Edits to a minibinder against an acylphosphatase

The target is an acylphosphatase from Candidatus Gottesmanbacteria.

Target sequence: MKRVRAHVFISGDVTGVGYRAWTVREATRLELKGWVRNADRNLVELVCEGAEDIVNKYIDICKNGPETSLVADIEVKWEKTGDDLAGFEIRY

Starting binder: SKEENEIRQELKKLTFFYLQYSMAGDKKKAKETVNKLADMIKKSKMAQEILLKQLKALLEAYEEEGTPESKEKYELIKKLRRELKKKGGLPDNQ

The two are predicted to dock like this:
């Protein structure tokens, strides 16, 4: 089982339409660890850690987003895994 | 499907740009973006169906949010829908 950590930056109309809550629900359903936050106007930042195939699936889910969001771009930076994550939550 | 996801992503990207250009007062780029959206949905029934569903969801979300910015976006999405109908990309009963 290969575990990976993705540090993801999502641009678009994504900071006022329930996008973060939706990302938490999807990550929780997939049993992924991490966090999500509004990094700036029209920018969401998240970290997601888990099995490589599940993390890649999650990233694809985030690219589409809920119908109430307008994802314009997504950037992924791969990082070393750790043991500093205990669930998936919104950070402020 | 992969094709459906790529169409969905491009439609969302263009819709976001339309909002940004319109709110910035860049009428030329907003019009160019409408033309790109129209071209996509004229060439693909799948793209037309996806965009209609997306625009309906956006109108509902912006109306519910009710902030000054979401009200501006609501009106811009209504305007986009009218412009696409005029260009023959959307049915008149939408």
């Amino acid at each position: 089982m290969k575990r990976v950590r993705a540090h993801v930056f999502i641009s678009g109309d994504v900071t006022g339409v329930g996008y973060r809550a939706w990302t938490v629900r999807e990550a929780t359903r997939l049993e992924l660890k991490g966090w999500v936050r509004n990094a700036d106007r029209n920018l969401v930042e998240l970290v997601c850690e888990g099995a490589e195939d599940i993390v890649n699936k999650y990233i694809d889910i985030c690219k589409n987003g809920p119908e109430t969001s307008l994802v314009a771009d997504i950037e992924v930076k791969w990082e070393k895994t750790g043991d500093d994550l205990a669930g998936f939550e919104i950070r402020y | 499907s992969k094709e459906e996801n790529e169409i969905r992503q491009e439609l969302k990207k263009l819709t976001f740009f339309y909002l940004q250009y319109s709110m910035a007062g860049d009428k030329k780029k907003a019009k160019e973006t409408v033309n790109k959206l129209a071209d996509m949905i004229k060439k693909s029934k799948m793209a037309q169906e996806i965009l209609l569903k997306q625009l309906k969801a956006l109108l509902e979300a912006y109306e519910e949010e009710g902030t000054p910015e979401s009200k501006e976006k609501y009106e811009l999405i209504k305007k986009l829908r009218r412009e696409l109908k005029k260009k023959g990309g959307l049915p008149d009963n939408q």

Every structure and outcome here is computed, and none is measured.

1. Q9->R with L51->M improves predicted binding. In binder helix 1, Q9 only rests against target K63. R9 keeps that contact despite the like charge, adds a salt bridge to target D60, and hydrogen-bonds to the D60 backbone and N64. Binder N5 and R8 stop packing against N64, though N5 now hydrogen-bonds to it. Position 51, in helix 3, makes no lasting target contact either way, so arginine is the likelier contributor. This mutant becomes the running best.

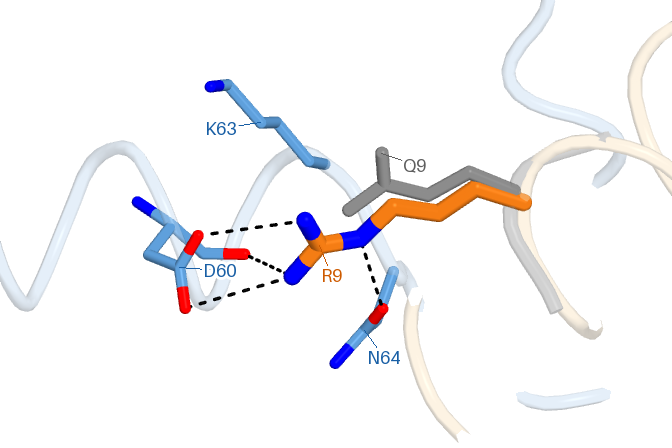
Q9->R beside target D60, K63 and N64, with the old side chain in gray, the new one in orange and target residues in blue. Only one of the repeated predictions is pictured each time, with dashes for its possible hydrogen bonds; some don't hold up in repeat predictions, and the text doesn't count them.

2. According to the prediction, K13->L makes the binder much worse at holding the target. Both side chains lie against target A72 from helix 1, while binder F16 loses touch with target N42. So small a shift hardly explains the drop; lysine's charge or reach may matter. K13 stays.

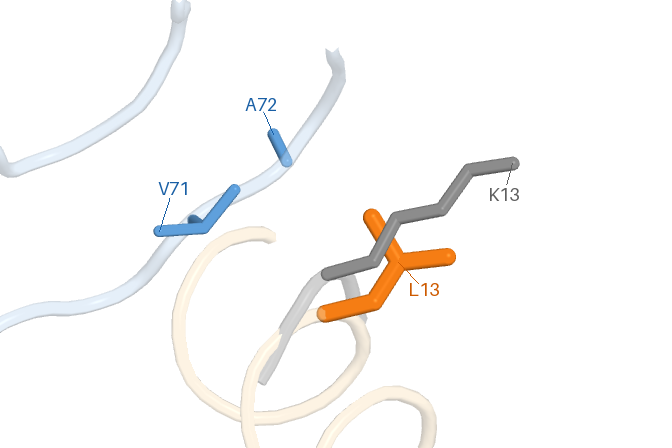
K13->L beside target V71 and A72.

3. Predicted affinity for the L58->M mutant goes down. Leucine and methionine both meet target L70 from helix 3, so the contacts offer no explanation. The longer, more flexible chain may fit this hydrophobic spot less well. The edit is dropped.

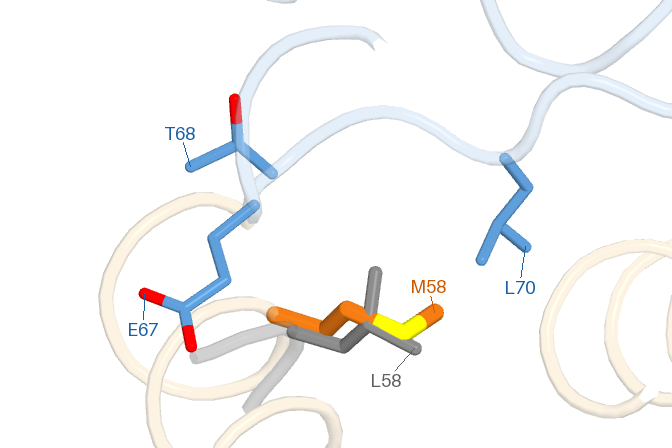
L58->M beside target E67, T68 and L70.

4. With K13->E, the binder's modelled hold on the target loosens sharply. K13 sits against target A72, but the mutant cannot be placed reliably, so its contacts are unknown. Both replacements remove a positive charge, which suggests that the charge helps, perhaps because target D73 is nearby. The running best keeps K13.

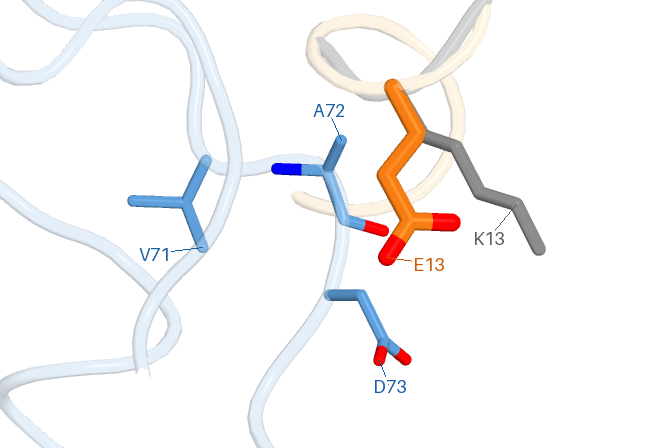
K13->E, laid onto the earlier design's pose, beside target V71, A72 and D73.

5. R9->Q with F16->Y weakens predicted binding. Q9 retains only the packing against target K63, giving up the links to D60 and N64, and binder N5 loses its hydrogen bond to N64. In helix 1, Y16 covers target G12, D13, L70 and A72 as F16 does, but misses N42, and its hydroxyl gains no bond. Either edit could be responsible, and neither is kept.

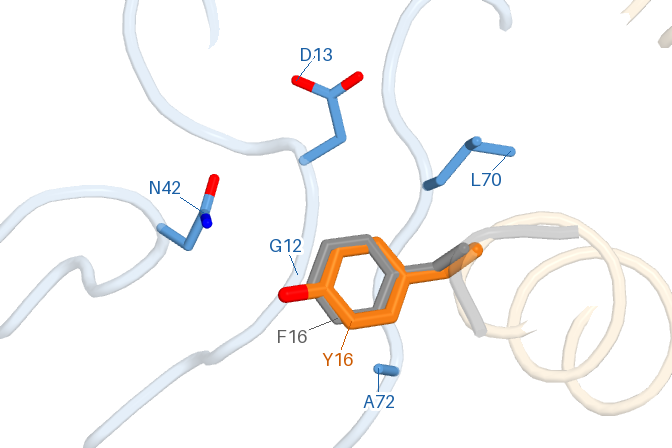
F16->Y beside target G12, D13, N42, L70 and A72.

6. According to the prediction, E69->Q leaves the binder about as good at holding the target. E69, in helix 4, forms a salt bridge with target R41, whereas neutral Q69 finds no lasting partner. That bridge seems to contribute little. The running best is unchanged.

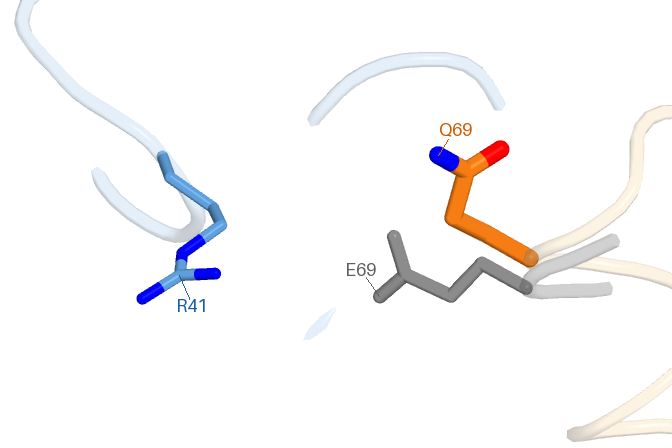
E69->Q beside target R41.

7. Predicted affinity for the E65->D mutant stays about the same. Both acids only graze target G16 from helix 3, so shortening the side chain probably has little to disturb. E65 remains.

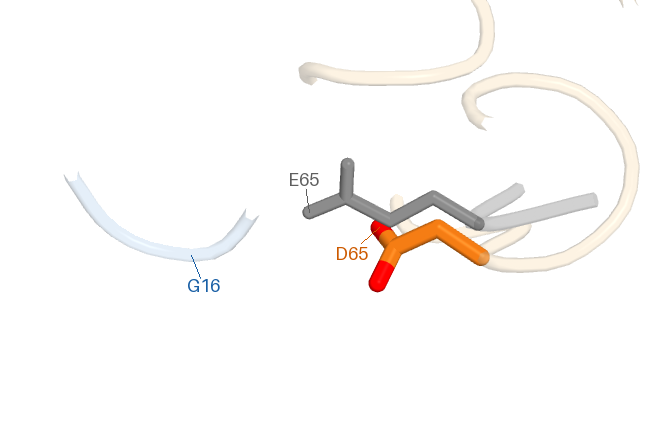
E65->D beside target G16.

8. With K73->N, the binder's computed hold on the target loosens. Binder K73, in helix 4, forms a salt bridge with target D13, which the shorter, uncharged asparagine scarcely reaches. The hydrogen bond from binder N5 to target N64 also goes. This charge pair appears to matter more than the one at R41, and K73 is retained.

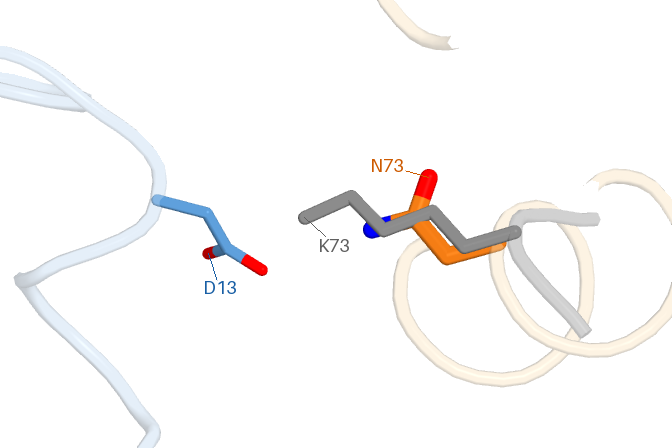
Binder K73->N beside target D13.

9. Q54->R with E65->K greatly weakens predicted binding. In helix 3, position 54 trades packing on target L70 for a salt bridge with E67, and K65 hydrogen-bonds to the backbone of target G16, which E65 only brushes. Meanwhile, binder A57 leaves E67 and N5 loses its bond to N64. The new polar links may not repay the lost packing, though the two edits cannot be judged separately. Both are discarded.

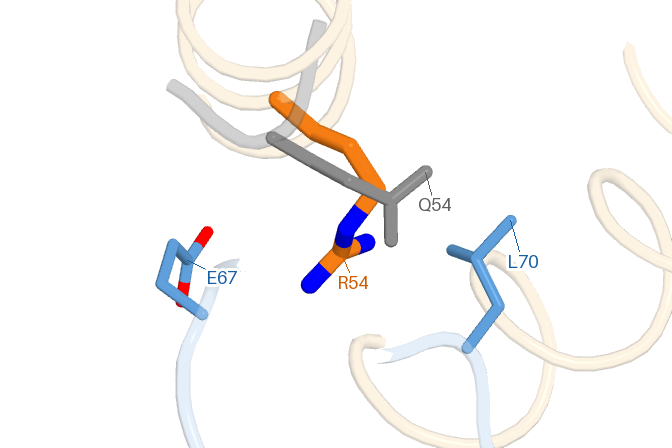
Q54->R beside target E67 and L70.

10. According to the prediction, Q20->M makes the binder neither clearly better nor worse at holding the target. Polar or hydrophobic, this helix 1 side chain only skims target N42. Binder N5 loses its hydrogen bond to N64 here too, suggesting that this bond is dispensable. Q20 stays.

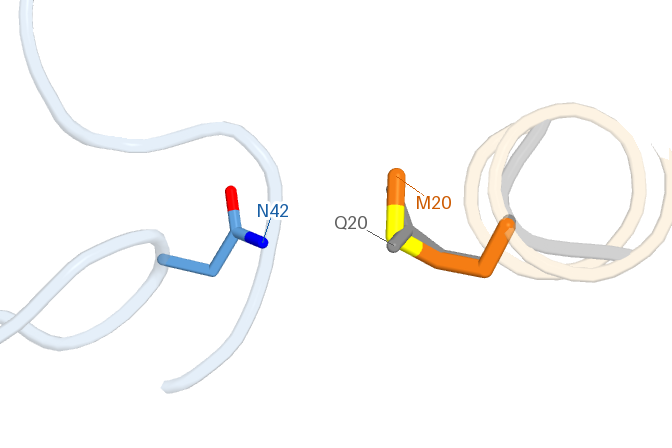
Q20->M beside target N42.

11. Predicted affinity for the mutant combining N5->A and R9->E goes down steeply. In helix 1, A5 cannot make asparagine's side-chain hydrogen bond and hardly reaches target N64. E9 still lies against target K63, but lacks arginine's salt bridge and hydrogen bonds. An acid near target D60 is a plausible cause, although the share of N5->A is unknown. Neither edit carries forward.

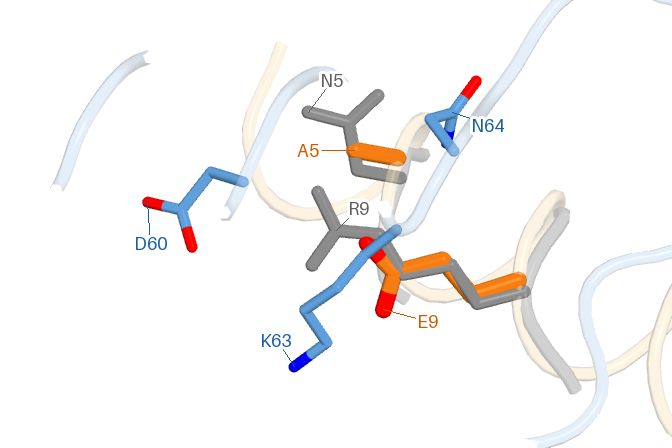
R9->E and N5->A beside target D60, K63 and N64.

12. With R9->Q and F17->L, the binder's modelled hold on the target loosens. Here Q9 packs against target K63 and N64 and hydrogen-bonds to N64, but has no link to D60. Binder N5 loses its own bond to N64. In helix 1, F17 has only marginal contact with target A72, and L17 has nothing lasting. Losing D60 is common to both R9->Q mutants and may explain their decline, though each carries another edit. The running best stands.

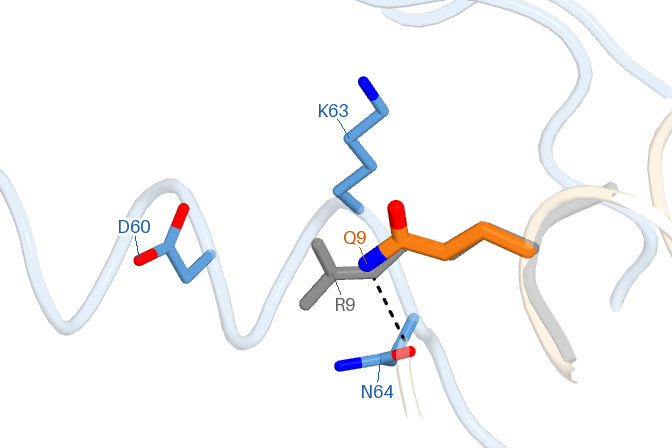
R9->Q beside target D60, K63 and N64.

13. A61->S has essentially no effect on predicted binding. Both small side chains sit against target T68 from helix 3, and the added hydroxyl gains no hydrogen bond to the target. A61 is kept.

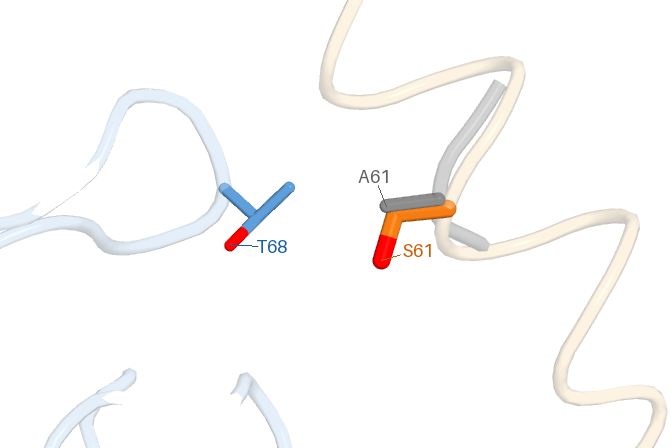
A61->S beside target T68.

14. According to the prediction, L58->I with E69->P makes the binder worse at holding the target. I58 meets target L70 as leucine does, while P69 gives up the salt bridge to target R41. Binder F16 loses target L70, A61 loses T68, and Y62 loses its hydrogen bond to D13. Since E69->Q removes the same bridge with little effect, proline may be distorting helix 4, but isoleucine could also contribute. Both edits are dropped.

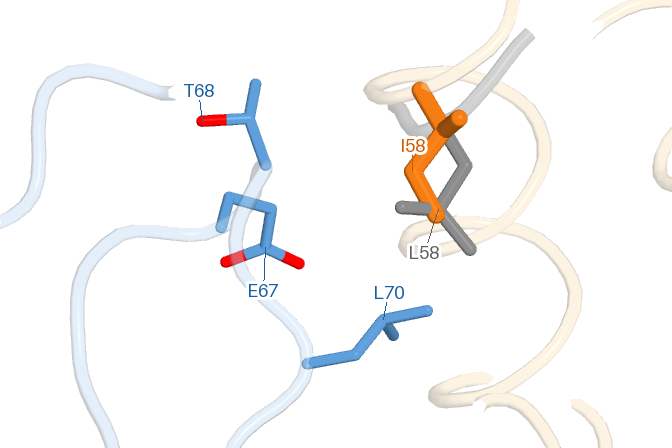
L58->I beside target E67, T68 and L70.

15. Predicted affinity for the L58->V mutant goes up. In the running best, L58 touches only target L70; V58 touches both T68 and L70, although binder F16 loses its L70 contact. Valine is smaller than leucine, methionine or isoleucine, and may let helix 3 settle better against this target loop. The mutant becomes the running best.

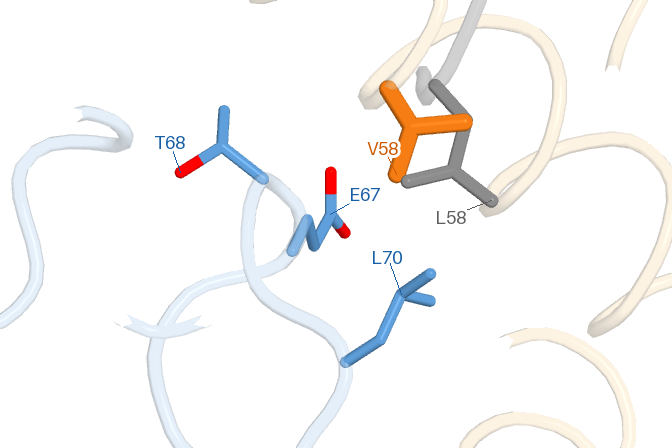
L58->V beside target E67, T68 and L70.

16. With R9->W, the binder's predicted hold on the target loosens. Tryptophan spreads across target K63, V71, A72, D73 and I74, but forfeits the salt bridge to D60 and the hydrogen bonds to D60 and N64. Broader packing apparently cannot replace these polar links. R9 stays.

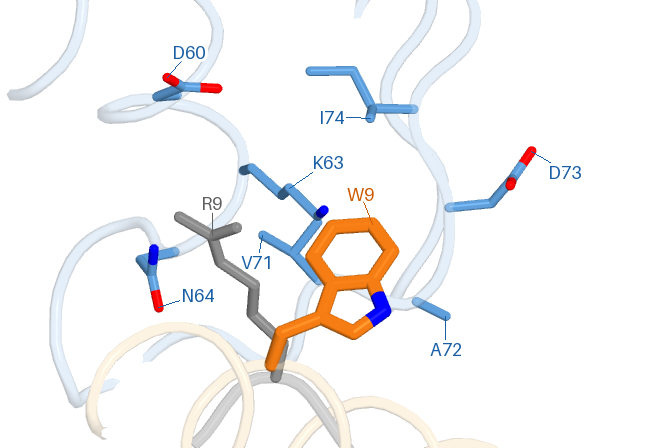
R9->W beside target D60, K63, N64, V71, A72, D73 and I74.

The best design overall is mutant 15, carrying Q9->R, L51->M and L58->V. Its predicted binding is far better than that of the starting binder, and its interface is modelled with confidence.

Final binder: SKEENEIRRELKKLTFFYLQYSMAGDKKKAKETVNKLADMIKKSKMAQEIMLKQLKAVLEAYEEEGTPESKEKYELIKKLRRELKKKGGLPDNQ

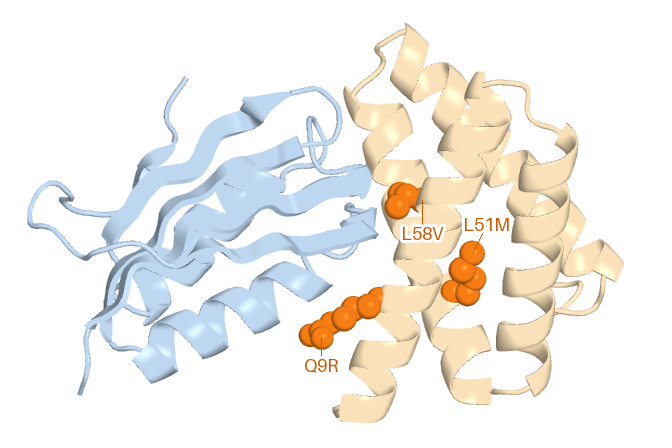
The final complex, with the target in pale blue, the binder in pale orange and side chains that differ from the start as orange spheres.

Against this target, the predictions favor positive side chains at three binder positions: arginine at 9 to pair with target D60, lysine at 13 beside target A72, and lysine at 73 to pair with target D13. They also favor a compact hydrophobic residue at 58, with valine against target T68 and L70 the best of those tried.

Other contacts support the modelled interface, though their individual worth is untested. Binder K12 hydrogen-bonds to the target backbone at N64, P66 and S69, and F16 covers target G12, D13, N42 and A72. Binder T15 and Q54 flank target L70, K53 and A57 meet E67, and Y62 hydrogen-bonds to D13. Binder positions 20, 61, 65 and 69 each tolerate a modest edit.

The predictions argue against leucine or glutamate at binder position 13, tryptophan at 9, methionine at 58 and asparagine at 73. On the weaker evidence of paired edits, they also disfavor glutamine or glutamate at 9, proline at 69, and Q54->R combined with E65->K.